# Side-chain replacements in a nanobody designed against LolB

The starting design was a 117-residue nanobody (VHH) modelled against the outer-membrane lipoprotein LolB from Pseudomonadota.

Target sequence: MIRTILGWALALAILSGCASAPQFPARPPAAQIEQFAFSGRIAVRQGEVRHNARVDWRHATGRDEILLTTPFGQGVAELTRDASGARLVLADQRRFVADDWSTLAQQVFGFPLPLGTSARWLLGDVADTEGWRVTIVERESAAVDALPTVFELERDDIAVRLKIDEWIEVK

Starting nanobody: EVQLVESGGGLVQPGGSLRLSCAASGGPIDYGAYGWFRQAPGKEREFVAAIFLILNTQAYADSVKGRFTISADNSKNTAYLQMNSLKPEDTAVYYCAKGDEDGSPDWGQGTLVTVSS

Numbering is sequential along each chain, not by an antibody scheme. Binder CDR1 lay along the LolB strand around R50, CDR2 reached V76, L90 and R94, and CDR3 met R41 and R50. Binder F37, A50, A97 and P105 gathered around the target's loop residue F72.

All structures and outcomes here reflect a prediction model's view of the interface, not laboratory measurements. Each step altered the parent, the best design up to that point.

## 1. T57→V and D100→A

Binder T57, in CDR2, touched target L90 and hydrogen-bonded to D92, while D100, in CDR3, only grazed N52. With both replacements, the nanobody was predicted to be a stronger binder and became the parent.

V57 gave up the hydrogen bonds but rested against LolB V76, L90 and A91; A100 stayed peripheral. Valine plausibly suited this nonpolar patch, although neither replacement was tested alone.

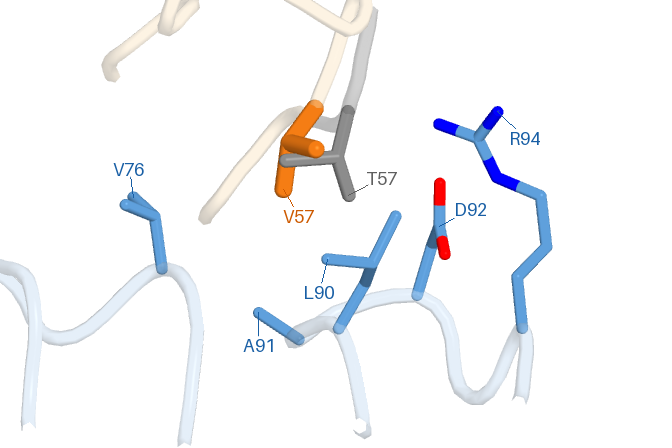
T57→V beside target V76, L90, A91 and D92, with the old side chain gray, the new one orange and target residues blue. Each close-up shows one of several predicted models, with close polar atoms joined by dashes; the text counts only contacts that most of the models share.

## 2. D30→K and D102→Y

Binder D30, in CDR1, lightly touched target R50 and N52, and D102, in CDR3, made a backbone hydrogen bond to R41. The variant was expected to bind more avidly than the parent, and both replacements were carried forward.

K30 lay against LolB E48 and paired backbones with R50. Y102 kept the R41 bond, contacted A43 and R161, and hydrogen-bonded to R161. Complementary charge near E48 and a broad aromatic surface could each have helped.

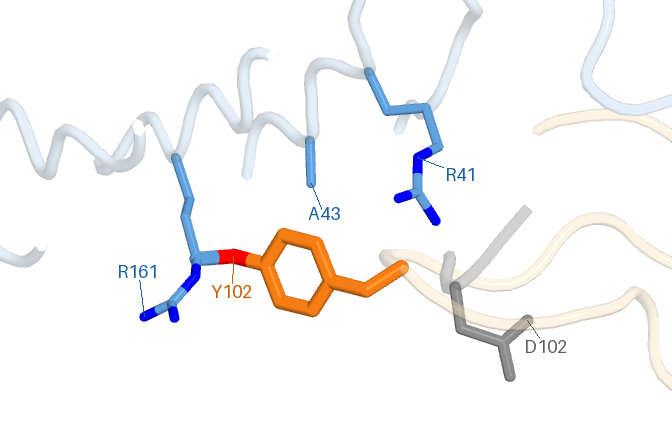
D102→Y with target R41, A43 and R161.

## 3. I29→S

Binder I29, in CDR1, had no persistent contact with LolB. The serine variant underperformed the parent in predicted binding and was discarded.

S29 merely brushed target E48, while binder K30 lost its packing against E48 and Y31 left V49 and H51. Isoleucine may have supported the loop that positioned these neighbours.

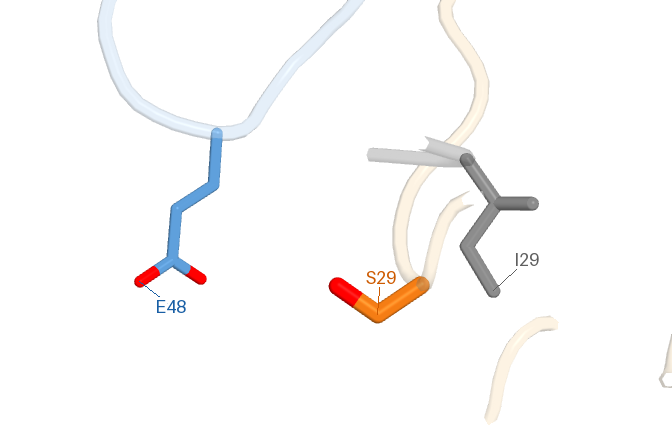
I29→S near target E48.

## 4. V57→I and G99→A

Binder V57 rested on target V76 and L90, and G99, in CDR3, skimmed N52, P71 and F72. These replacements gave a much weaker binder in the model and were dropped.

I57 kept valine's partners. A99 pressed against LolB P71, which lost contact with binder A33. Crowding near P71 was a possible cause, but the two effects could not be separated.

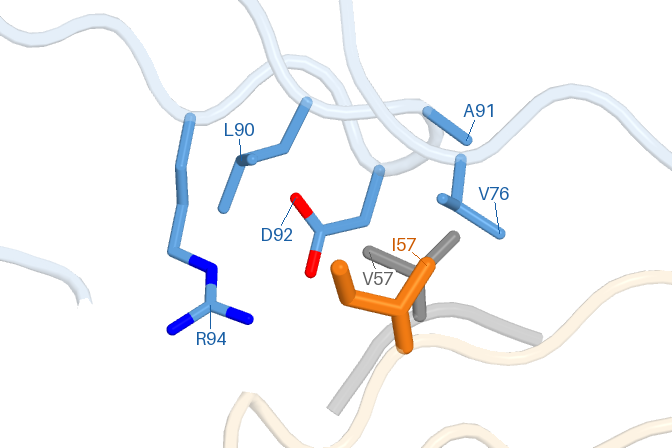
V57→I with target V76, L90 and A91.

## 5. G35→E and F52→S

Binder G35, in CDR1, sat at the edge of target F72, and F52, in CDR2, covered A53 and V76. The variant was predicted to bind far less avidly, so the parent stood.

The model could not place it reliably, leaving no contacts to interpret. Introducing a charge beside LolB F72 or removing the binder's aromatic ring could each have been disruptive.

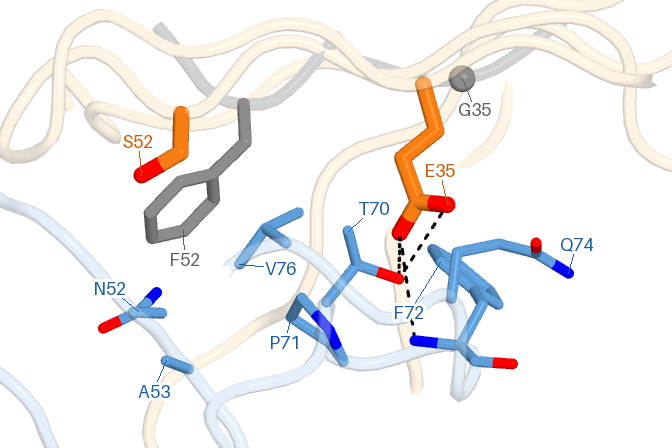
G35→E and F52→S with target A53, F72 and V76.

## 6. Y31→F and G103→Y

Binder Y31, in CDR1, leaned on target V49 and H51, whereas G103, in CDR3, scarcely reached R41. The variant fell far short of the parent in computed binding and was set aside.

F31 retained only V49, Y103 gained nothing, and binder P28 left target R50. The missing hydroxyl or the loss of glycine's flexibility may have been responsible.

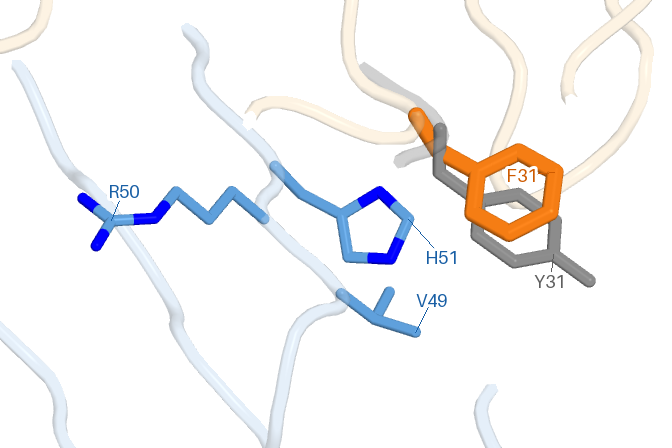
Y31→F with target V49, R50 and H51.

## 7. A33→D and F52→D

Binder A33, in CDR1, touched target P71, and F52 covered A53 and V76. With two aspartates, the nanobody was modelled as a much weaker binder and was not retained.

D33 stayed against LolB P71, while D52 traded its nonpolar partners for H51, forming a hydrogen bond. Binder K30 lost its backbone pairing with R50. Carboxylates are costly to shield from water and probably suited this nonpolar region poorly.

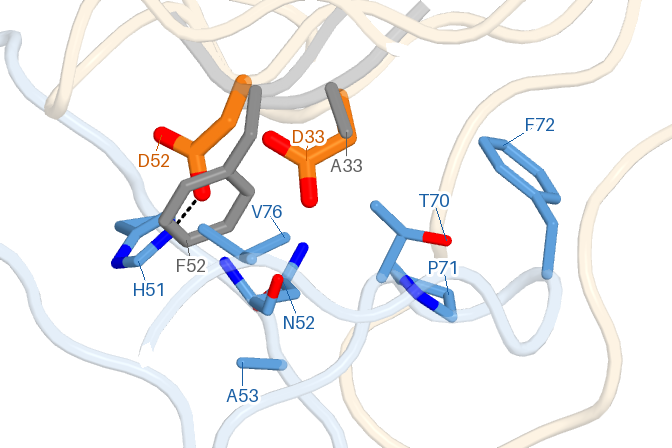
F52→D and A33→D with target H51, A53, P71 and V76.

## 8. V57→F and A97→P

Binder V57 contacted target V76 and L90, and A97, at the base of CDR3, touched F72. Predicted binding was far less avid than the parent's, and neither replacement was kept.

F57 met LolB G75, V76 and A91 instead of L90, and P97 still touched F72. Distant CDR1 contacts also shifted, suggesting that the larger ring or proline's constrained backbone had altered the overall fit.

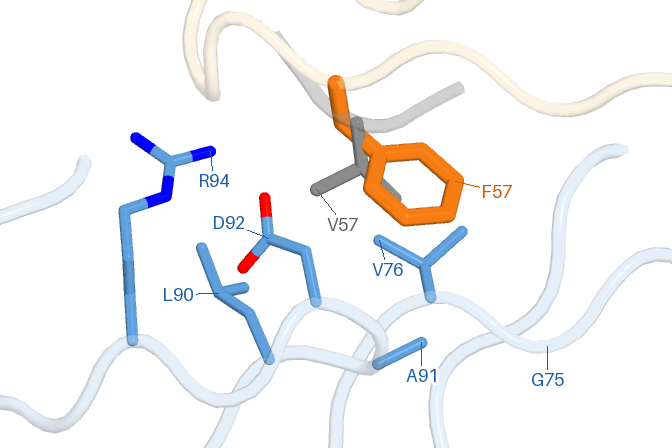
V57→F with target G75, V76, L90 and A91.

## 9. A33→M and N56→S

Binder A33 abutted target P71, and N56, in CDR2, made a backbone hydrogen bond to R94. The variant greatly underperformed the parent in the prediction and was discarded.

No dependable binding geometry emerged. Methionine may have been too large for the space beside P71, though a contribution from S56 could not be excluded.

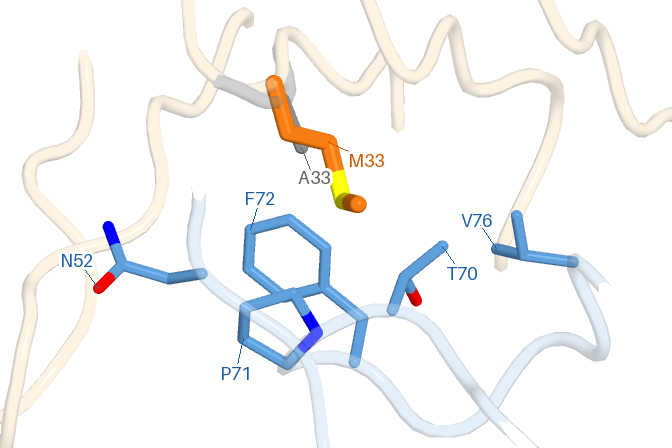
A33→M with target T70, P71 and F72.

## 10. Y34→V

Binder Y34, in CDR1, made only glancing contact with target F72. Valine here yielded a much weaker predicted binder, leaving the parent unchanged.

V34 was equally marginal, yet binder P28 and K30 lost contacts with LolB R50 and E48. Tyrosine therefore seemed to act indirectly, perhaps by bracing CDR1.

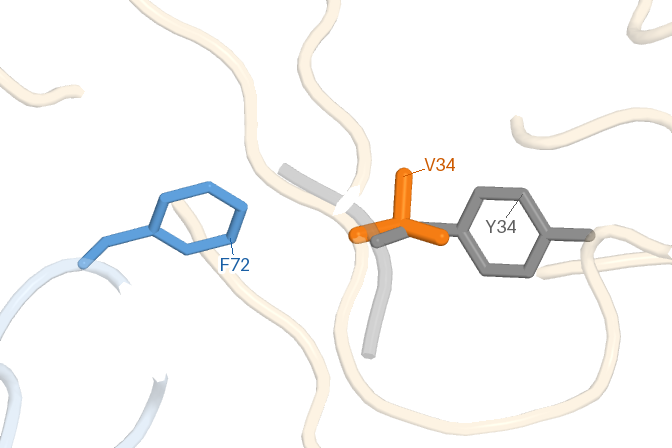
Y34→V near target F72.

## 11. Y34→R and G99→Y

Binder Y34 bordered target F72, and G99 lay loosely against N52, P71 and F72. This variant was expected to bind much less avidly than the parent and was dropped.

R34 made no lasting contact, whereas Y99 lodged against LolB N52 and P71. Binder P28, K30 and Y31 all lost packing partners. The CDR1 disturbance resembled that in step 10, although added bulk at position 99 may also have mattered.

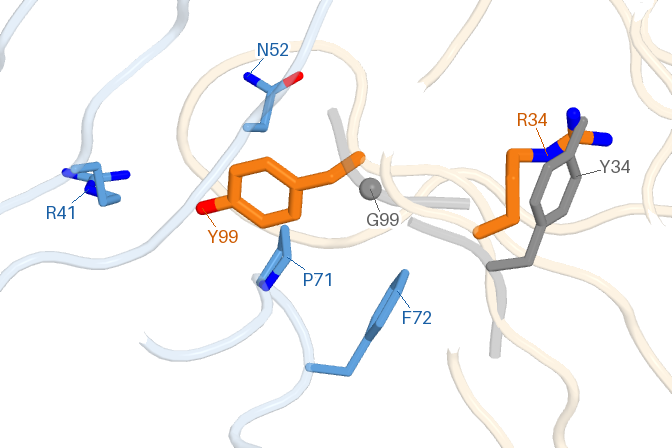
G99→Y and Y34→R with target N52, P71 and F72.

## 12. P28→T and G99→A

Binder P28, in CDR1, rested against target R50, and G99 skirted N52, P71 and F72. The variant trailed the parent widely in modelled binding and was not kept.

T28 lost contact with LolB. As in step 4, A99 met target P71 while binder A33 left it. This recurrence suggested little room for a side chain at position 99, though losing the rigid proline could also have contributed.

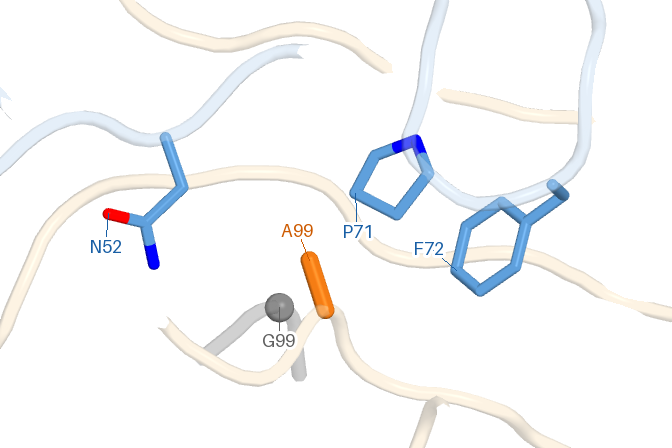
G99→A with target N52, P71 and F72.

## 13. E101→D

Binder E101, in CDR3, touched target A43 and formed a salt bridge with R50. With aspartate, the nanobody was predicted to be a stronger binder and became the parent.

D101 preserved both interactions, adding a salt bridge with LolB R45 and a hydrogen bond to N52. The shorter side chain apparently placed the same charge where both arginines could reach it.

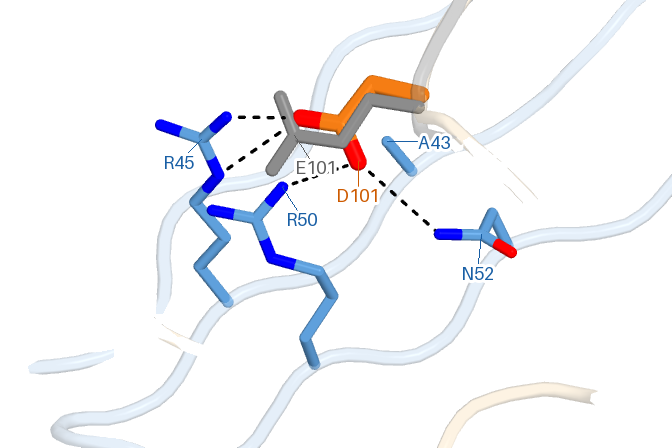
E101→D with target A43, R45, R50 and N52.

## 14. F52→V and Y102→D

Binder F52 now spanned target A53, T70 and V76, while Y102 lay against R161 and K163 and made a backbone hydrogen bond to R41. The variant was computed to bind far less avidly, and the parent was retained.

V52 reached only V76, and D102 kept only the R41 bond. Both replacements removed aromatic surface, so either might have caused the decline.

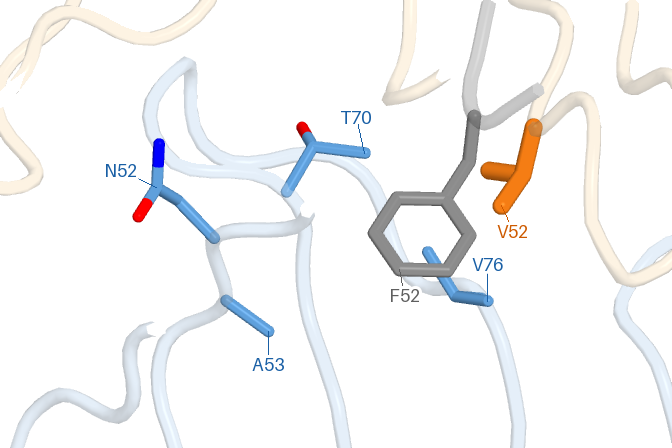
F52→V with target A53, T70 and V76.

## 15. Y102→D

Binder Y102, lying against target R161 and K163, was returned to aspartate on its own. The variant greatly underperformed the parent in predicted binding and was discarded.

The backbone bond to LolB R41 survived, but the packing vanished and no salt bridge replaced it. These basic residues apparently favored a ring against their long side chains over a short acid. This replacement alone could account for the outcome of step 14.

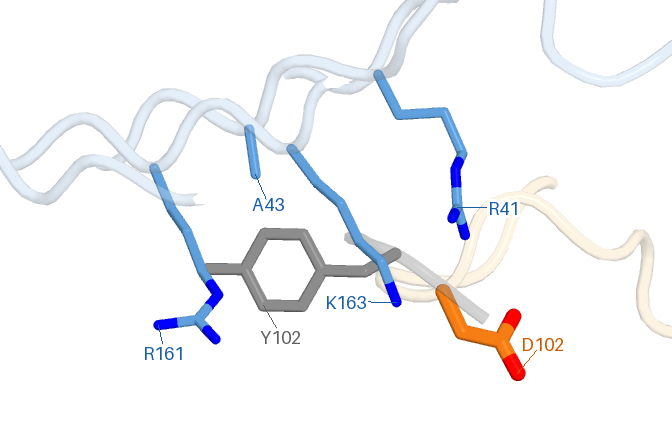
Y102→D with target R41, R161 and K163.

## The resulting design

The best design came from step 13 and carried D30→K, T57→V, D100→A, E101→D and D102→Y. It was predicted to bind far better than the start, with a confidently modelled interface.

Final nanobody: EVQLVESGGGLVQPGGSLRLSCAASGGPIKYGAYGWFRQAPGKEREFVAAIFLILNVQAYADSVKGRFTISADNSKNTAYLQMNSLKPEDTAVYYCAKGADYGSPDWGQGTLVTVSS

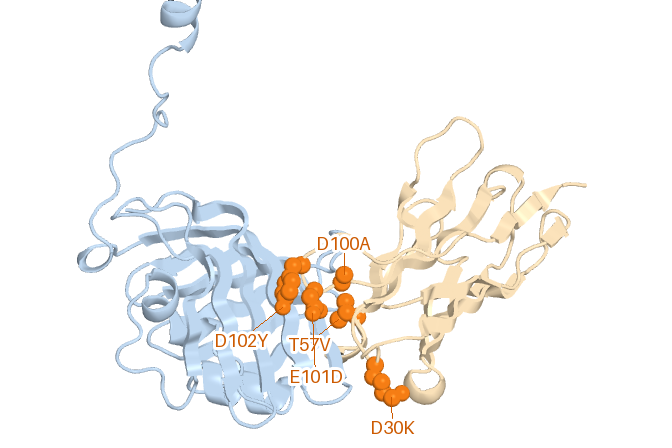
The final complex, with the target pale blue, the binder pale orange and side chains that differ from the start as orange spheres.

## What the predictions favored against LolB

The clearest preferences lay in CDR3: aspartate at binder position 101 to bridge target R45 and R50, and tyrosine at 102 against R161 and K163. Binder I29 and Y34 were also favored despite little direct contact, probably because they held CDR1 along the target strand around R50.

Paired replacements gave more tentative support to binder K30 near target E48, Y31 against V49 and H51, aromatic F52 over A53, T70 and V76, and compact, nonpolar V57 against V76 and L90. Binder F37, A50, A97 and P105 provided a nonpolar setting for LolB F72.

The predictions argued against adding bulk or charge at binder A33, G35 and G99, near target P71 and F72, although these too were changed only in pairs. They also disfavored giving up aromatic packing for an acid, even beside basic target residues.